Substitutions in an antibody Fv against a DUF4926 domain-containing protein

The starting Fv covered a patch of strands on its target, a DUF4926 domain-containing protein. This surface offered hydrophobic side chains and exposed backbone, bordered by a loop with two lysines and by helical residues. All structures and binding outcomes here were predicted by computation, and none was measured.

Target sequence: MNLLQAYEVVDSIYLLILDSAGKKALVVDTTDNGSVALLFETYEEETKVLNIAYNDRWNAIEVTVGVE

Starting Fv: VH: EVQLVESGGGLVQPGKSLKLSCEASGFTFSSHLMHWVRQAPGRGLESVAYISARSNDIKYADAVKGRFTVSRDNAKNLLFLQMNILKSEDTAMYYCARYRGRLDYWGQGTMVTVSS VL: DIQMTQSPSSLPASLGDRVTINCQASQDVRFYLNWYQQKPGKAPKLLIYYLDDLADGVPSRFSGSGSGRDSSFTISSLESEDIGSYYCQQSKTLPGTFGPGTKLEIK

In silico complex, binder last:
Amino acid sequence: MNLLQAYEVVDSIYLLILDSAGKKALVVDTTDNGSVALLFETYEEETKVLNIAYNDRWNAIEVTVGVE
Amino acid sequence: EVQLVESGGGLVQPGKSLKLSCEASGFTFSSHLMHWVRQAPGRGLESVAYISARSNDIKYADAVKGRFTVSRDNAKNLLFLQMNILKSEDTAMYYCARYRGRLDYWGQGTMVTVSS
Amino acid sequence: DIQMTQSPSSLPASLGDRVTINCQASQDVRFYLNWYQQKPGKAPKLLIYYLDDLADGVPSRFSGSGSGRDSSFTISSLESEDIGSYYCQQSKTLPGTFGPGTKLEIK
């Protein structure tokens, strides 16, 4: 699964992009076009997704991205 | 290594203009958002301007709207701040900084002094 | 614009102390809250981003917490190299606004 495919299926206001160390590389407000633009300026659409999980504390979907 | 180097500061009289530059290296400048941040002597940090990677989203602090213009040349890895109608309140160290939801790398700054 | 305040404005402390700096935003900023350190004569340096993630190379004695409009920054055991000024910044709306700063000094 790639980043664009993950983005298209998540149904949350906030999307937390995690790096391989589990830190929040980017926090995306999916209702804000500027925030979504930043996401795809930062990561290629084909970026590999390593994991998708729900974060109860923030009511947000976490997407862990890889390199390659 | 990420490097940001500001230049163009100096002593200038009120009402005059000055253009600052920031040269970026060690990262893909054309894919990164940028800020200008200033600090008056003995004072705190103040955001001045923000520019998106493609220059299609630009924001200014209220204190500089209509007087300052931020721009970039992605082919040359340069960020600019055109400062017009300078006031004594604009006296500060001006930093460029790289932005991804936070200012993760900063230059060393260039000093602008506005004095008669 | 989102206005930021910090308390205290000046903080004298002794080596080894636990130090806490508070930051308040004029509206809910969720996790769009960063902390920067500025040592005297130096450019600012990112310490903490998105409330509680440490920037690369930042010692684990630094931490951040908070939610909504209120956040805090803690040094668990003050070291001499930690002297300087500390700024919170919201990054929810651009340009991101800074708090007025907290000057950390040896008492």

H: and L: mark the binder's heavy and light chains, unprefixed residues belong to the target, and numbering is sequential along each chain.

1. L:Ala55Glu replaced a CDR-L2 alanine that grazed Lys23. Carrying it, the binder was predicted to bind like the starting design, which remained the running best. The glutamate also only grazed Lys23, forming no salt bridge, although L:Tyr49 now rested against that lysine.

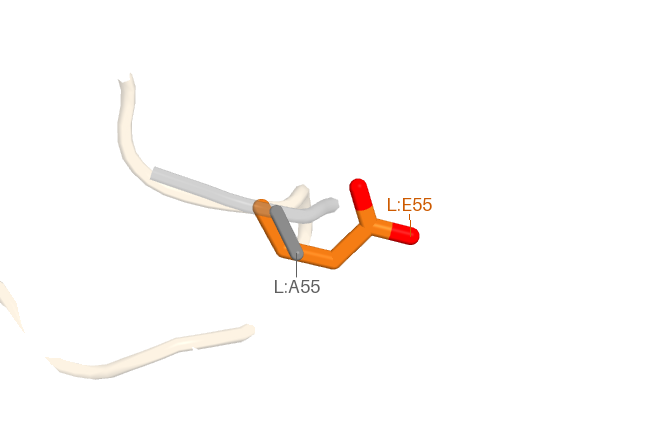
L:Ala55Glu, with the old side chain gray and the new one orange; target residues, blue in other close-ups, are too distant to appear. These views use one predicted model apiece and draw its polar contacts as dashes; the discussion ignores those that don't recur across predictions.

2. This mutant combined H:Ala53Phe, L:Arg30Ala and L:Tyr50Arg. The alanine had skimmed Glu41, the arginine had touched Tyr14 and the Trp58 backbone, and the tyrosine had lain across Lys24, Leu26 and Val27. Together they rendered the binder far less potent in the prediction. No reliable pose emerged, and the damage could not be assigned to one substitution.

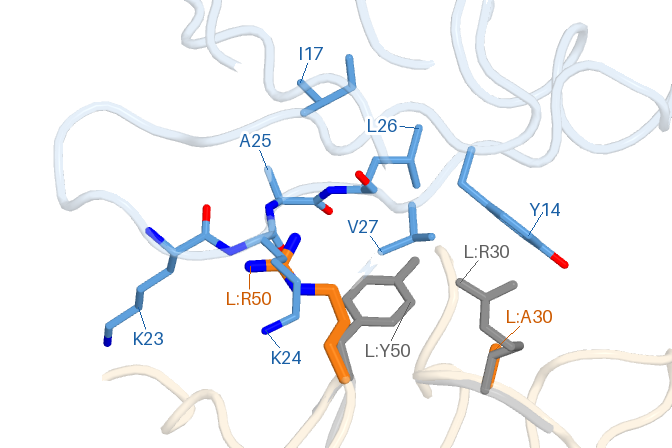
L:Tyr50Arg and L:Arg30Ala overlaid on the earlier pose, near Tyr14, Lys24, Leu26 and Val27.

3. L:Leu54Arg changed a CDR-L2 residue whose backbone hydrogen-bonded to Lys23. As I read the prediction, it was a non-event for binding. The bond persisted, presumably because it did not involve the side chain, and L:Tyr32 gained one to the Asp29 backbone.

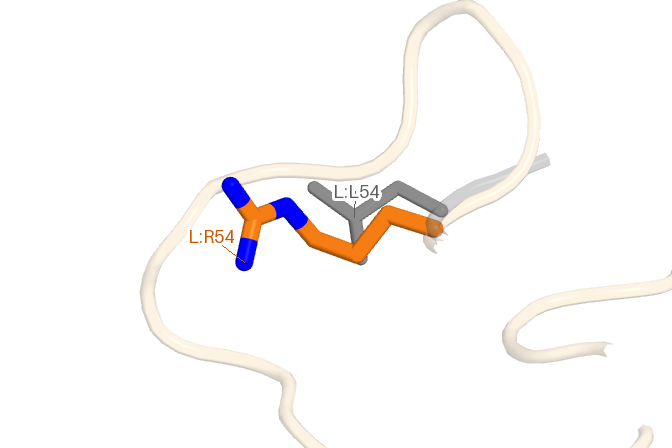
L:Leu54Arg, with no target residue near enough to draw.

4. H:Arg102Thr, L:Phe31Tyr and L:Tyr49Trp came together. The arginine had bonded to the Ala25 backbone, the phenylalanine had nestled among Tyr14, Leu16, Val27 and Trp58, and the framework tyrosine had brushed Lys23 and Lys24. Swapping them in left a weaker predicted binder. Its placement was uncertain, so contacts offered no explanation.

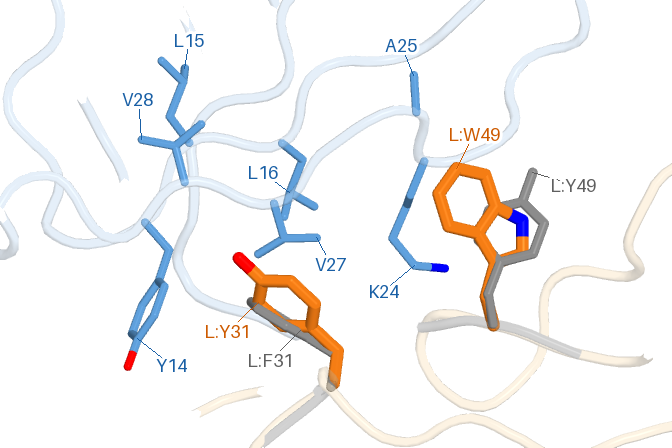
L:Phe31Tyr and L:Tyr49Trp overlaid on the earlier pose, near Tyr14, Leu16, Lys24 and Val27.

5. L:Tyr50Lys changed only the CDR-L2 tyrosine that covered Lys24, Leu26 and Val27 and bonded to the Val27 backbone. The substitution sharply reduced predicted affinity, leaving no dependable pose. Lysine probably sacrificed the ring's packing while bringing positive charge close to Lys23 and Lys24.

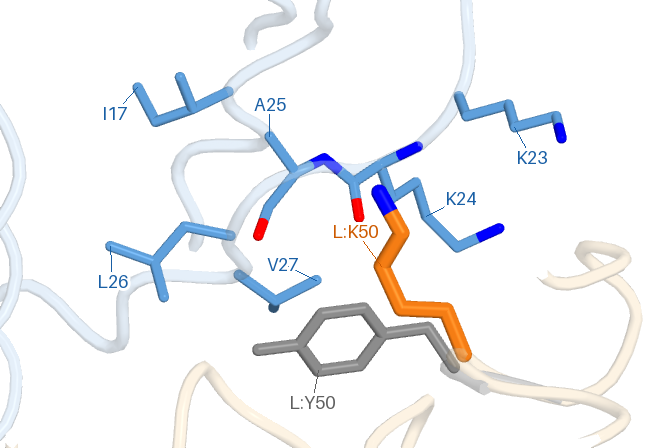
L:Tyr50Lys overlaid on the earlier pose, beside Lys23, Lys24, Leu26 and Val27.

6. H:Asp57Thr and L:Leu33Val, at positions without stable target contacts, accompanied L:Ala55Glu at the fringe of Lys23. As far as predicted binding went, the set was highly beneficial and became the running best. The pose shifted: L:Glu55 formed a salt bridge with Lys23, H:Thr57 and H:Leu33 met Glu41, and H:Arg54 paired with Glu44, while some light-chain packing on Leu16 and Trp58 was lost. Removing an acid near Glu41 may have let the heavy chain approach. L:Ala55Glu alone had been neutral, so the gain apparently needed at least one companion.

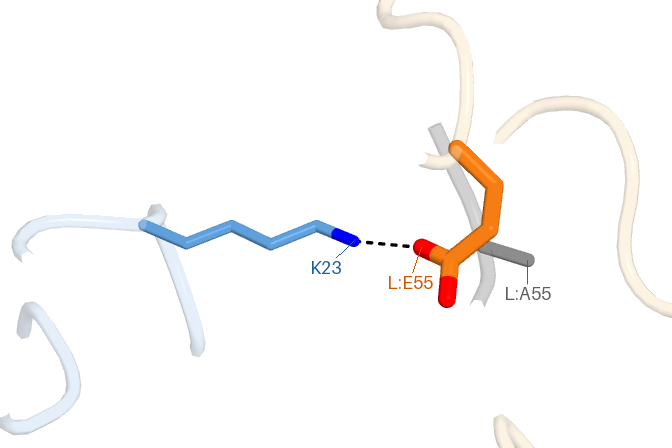
L:Ala55Glu beside Lys23.

7. L:Tyr32Arg replaced a CDR-L1 ring that lay against Val27 and bonded to its backbone. Carrying it, the binder was predicted to bind far worse than the running best. Arginine only skimmed Val27, Asp29 and Ser35, and L:Arg30 lost its salt bridge to Asp29. A flexible cation seemed poorly suited to this hydrophobic spot.

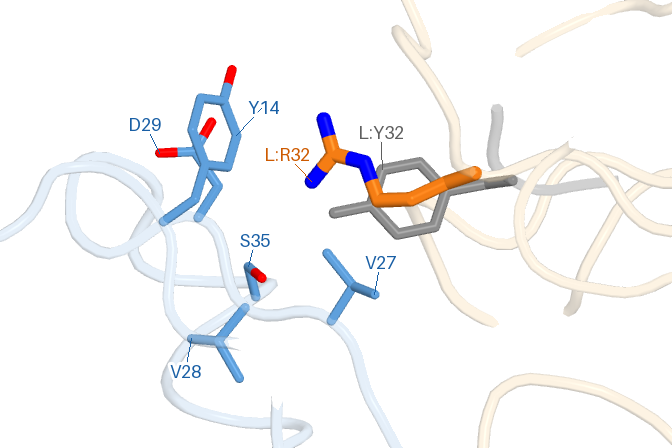
L:Tyr32Arg near Tyr14, Val27, Asp29 and Ser35.

8. H:Thr57Ser, H:Tyr99Phe and L:Glu55Ala altered the residues touching Glu41, Leu38 with Thr42, and Lys23, respectively. They rendered the modelled binder much less potent. None of the new residues held a steady contact, and H:Arg100 lost its bridge to Asp19. The missing methyl, hydroxyl and carboxylate could each have contributed.

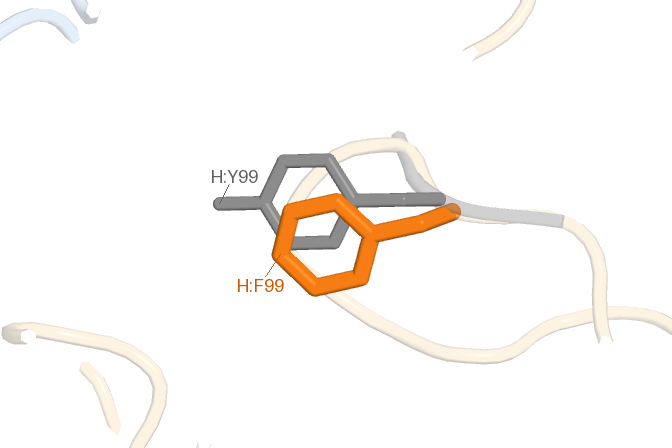
H:Tyr99Phe, with the old binder overlaid on the new pose and no target residue within drawing range.

9. H:Leu33Tyr, H:Tyr99Met and L:Tyr32Val changed a leucine on Glu41, a tyrosine on Leu38 and Thr42, and a tyrosine on Val27. To my eye, the prediction showed a large loss for binding. No trustworthy pose resulted, perhaps because helix and strand contacts were disturbed at once.

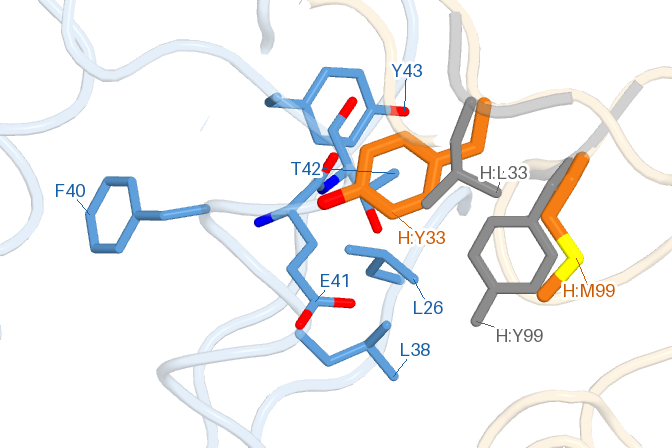
H:Leu33Tyr and H:Tyr99Met overlaid on the earlier pose, near Leu38, Glu41 and Thr42.

10. L:Tyr32Met exchanged the ring on Val27 for a flexible, nonpolar side chain. Swapping it in left a weaker binder by computation. Methionine touched Tyr14 and Val27 but made no bond to the backbone, and the pose shifted, separating H:Arg54 from Glu44. Hydrophobic contact alone appeared not to replace the tyrosine.

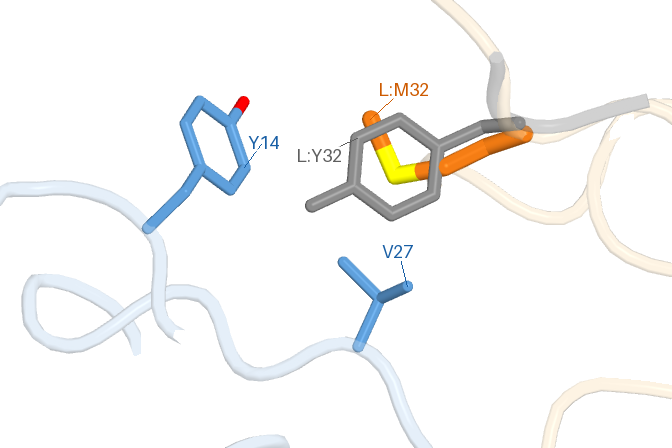
L:Tyr32Met near Tyr14 and Val27, with the old binder overlaid on the new pose.

11. H:Arg100Lys changed the CDR-H3 residue salt-bridged to Asp19. The substitution greatly enhanced predicted affinity and was carried forward in the running best. Lysine kept the bridge and settled against Ala25. L:Tyr50 gained packing and a backbone bond at Ala25, where H:Arg102 lost its bond, and H:His32 reached Glu68. The slimmer cation probably allowed a closer fit.

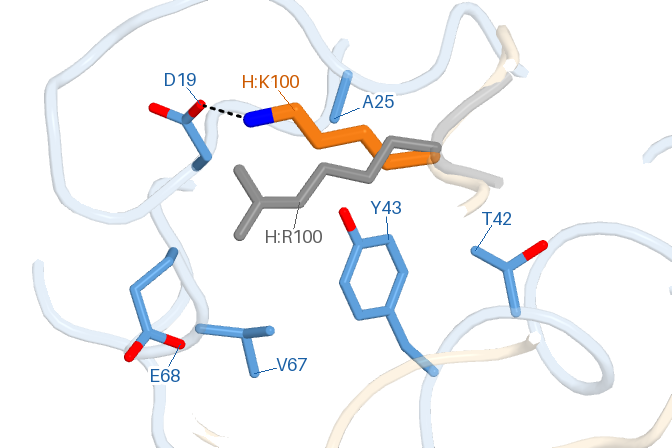
H:Arg100Lys among Asp19, Ala25, Thr42 and Glu68.

12. H:Lys59Ile replaced the CDR-H2 lysine paired with Glu41. For computed binding, it was severely detrimental. The pose became uncertain, and the likeliest cause was that isoleucine left Glu41 without its charge partner.

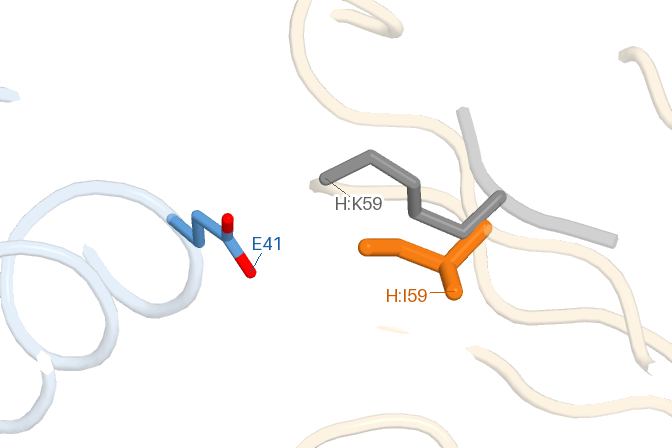
H:Lys59Ile overlaid on the earlier pose, beside Glu41.

13. H:Leu33Ile, H:Arg54Thr and L:Leu94Arg altered residues resting on Glu41, Glu44 and Leu38, respectively. Carrying them, the binder was expected to bind far worse than the running best. H:Ile33 touched Glu41 and Thr42, and L:Arg94 kept Leu38 while bridging to Glu41, but H:Thr54 lost contact. CDR-H1 also gave up contacts with Val67 and Glu68, and these losses seemingly outweighed the new salt bridge.

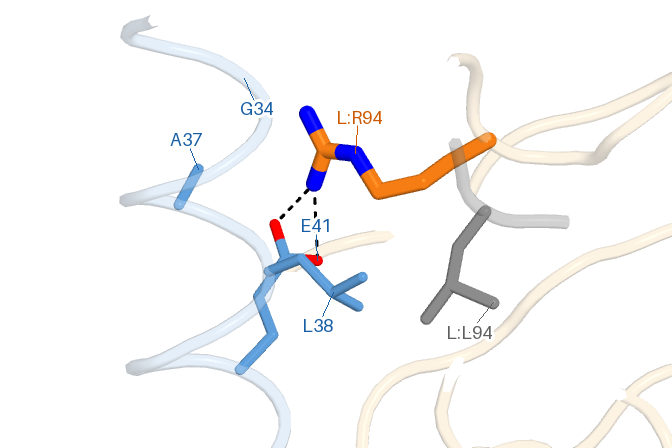
L:Leu94Arg near Gly34, Ala37, Leu38 and Glu41.

14. This mutant carried H:Thr28Lys, L:Phe31Leu and L:Asp53Gln. The threonine had hydrogen-bonded to Glu68, the phenylalanine had touched Tyr14, Val27 and Trp58, and the aspartate had paired with Lys24. The trio rendered the binder far less potent in the model. Without a credible pose, I could not tell which interaction mattered most.

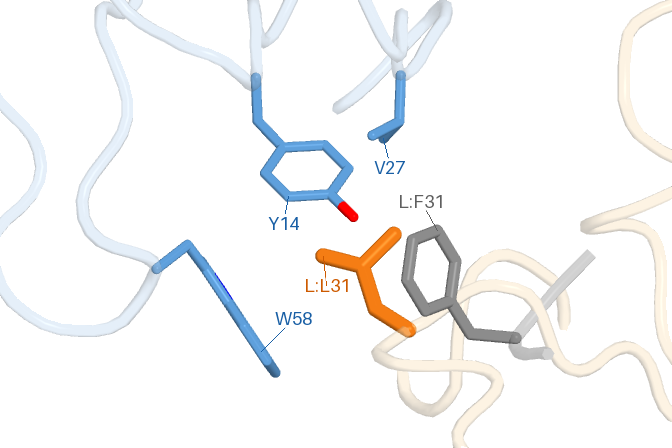
L:Phe31Leu with Tyr14, Val27 and Trp58.

15. H:Arg102Lys, L:Tyr32Phe and L:Asp56Asn changed residues bonded to the Lys24 backbone, the Val27 backbone and Lys23, respectively. I read the result as a large loss for predicted binding. In a shifted pose, H:Lys102 merely brushed Lys24 and Ala25, L:Phe32 lay on Tyr14 and Val27 without a hydrogen bond, and L:Asn56 made a hydrogen bond in place of a salt bridge. CDR-H1 contacts with Val67 and Glu68 also lapsed. Though conservative, each substitution gave up a polar interaction that may have held the Fv in position.

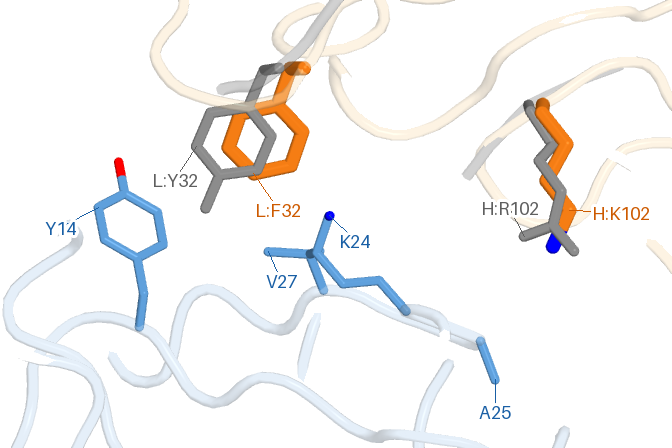
L:Tyr32Phe and H:Arg102Lys near Tyr14, Lys24, Ala25 and Val27, with the old binder overlaid on the new pose.

16. H:Arg98Lys replaced a CDR-H3 arginine that scarcely reached Glu68. The substitution strongly reduced modelled affinity. Lysine made no lasting contact, H:Thr28 let go of Glu68, and H:Ser31 left Val67. The arginine may have worked indirectly, by supporting CDR-H1.

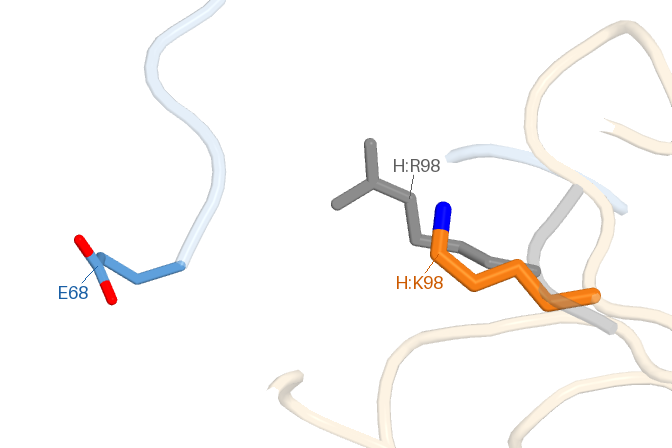
H:Arg98Lys near Glu68.

17. H:His32Leu changed the CDR-H1 histidine that lay against Val67 and Glu68 and bonded to the latter's backbone. Swapping it in left a much weaker predicted binder. Leucine held no stable contact, H:Thr28 lost Glu68, and H:Lys100 came off Ala25. The polar ring had probably anchored the target's C-terminus as an aliphatic side chain could not.

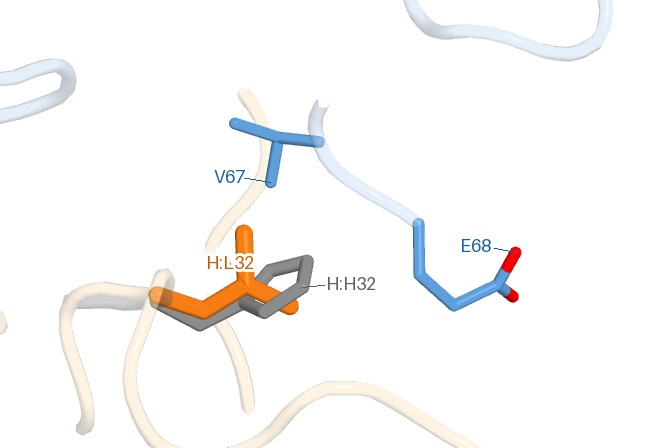
H:His32Leu near Val67 and Glu68.

18. H:Phe27Asp and H:Thr28Tyr, at residues that respectively grazed and hydrogen-bonded to Glu68, joined L:Tyr50Asp, at the ring spanning Lys24 to Val27. As far as predicted binding went, the set was detrimental. H:Asp27 had no steady contact, H:Tyr28 touched Glu68 without hydrogen bonds, and L:Asp50 only paired with Lys24. That bridge apparently did not repay the lost packing and bonds.

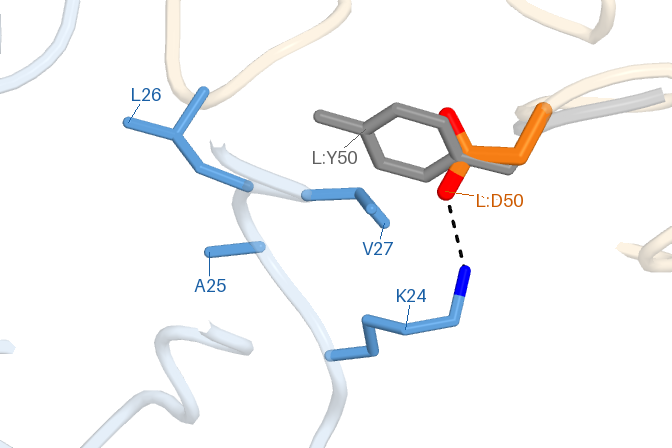
L:Tyr50Asp beside Lys24, Ala25, Leu26 and Val27.

The best design overall was mutant 11, carrying H:Asp57Thr, H:Arg100Lys, L:Leu33Val and L:Ala55Glu. It had a confidently modelled interface and was predicted to bind far better than the starting Fv.

Final Fv: VH: EVQLVESGGGLVQPGKSLKLSCEASGFTFSSHLMHWVRQAPGRGLESVAYISARSNTIKYADAVKGRFTVSRDNAKNLLFLQMNILKSEDTAMYYCARYKGRLDYWGQGTMVTVSS VL: DIQMTQSPSSLPASLGDRVTINCQASQDVRFYVNWYQQKPGKAPKLLIYYLDDLEDGVPSRFSGSGSGRDSSFTISSLESEDIGSYYCQQSKTLPGTFGPGTKLEIK

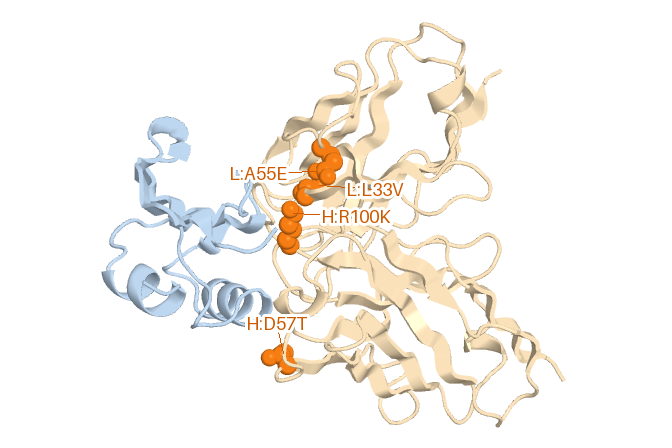
The final complex, with the target pale blue, the binder pale orange and the substituted side chains as orange spheres.

Along the target's strands, the predictions favored tyrosines, L:Tyr32 and L:Tyr50, which combined packing with hydrogen bonds to exposed backbone. Beside them, L:Phe31 covered Tyr14, Val27 and Trp58, and L:Asp53, L:Glu55 and L:Asp56 met the Lys23 and Lys24 loop, though their separate contributions were not established.

On the heavy chain, they favored lysines opposite the target's acids: H:Lys100 at Asp19, where it outdid arginine, and H:Lys59 at Glu41. Uncharged H:Thr57 and aromatic H:Tyr99 lay against the helix, while polar H:Thr28 and H:His32 held the C-terminus, probably supported by H:Arg98. The predictions argued against putting cations in place of the two light-chain tyrosines, making H:Lys59 or H:His32 aliphatic, and assuming that arginine and lysine are interchangeable.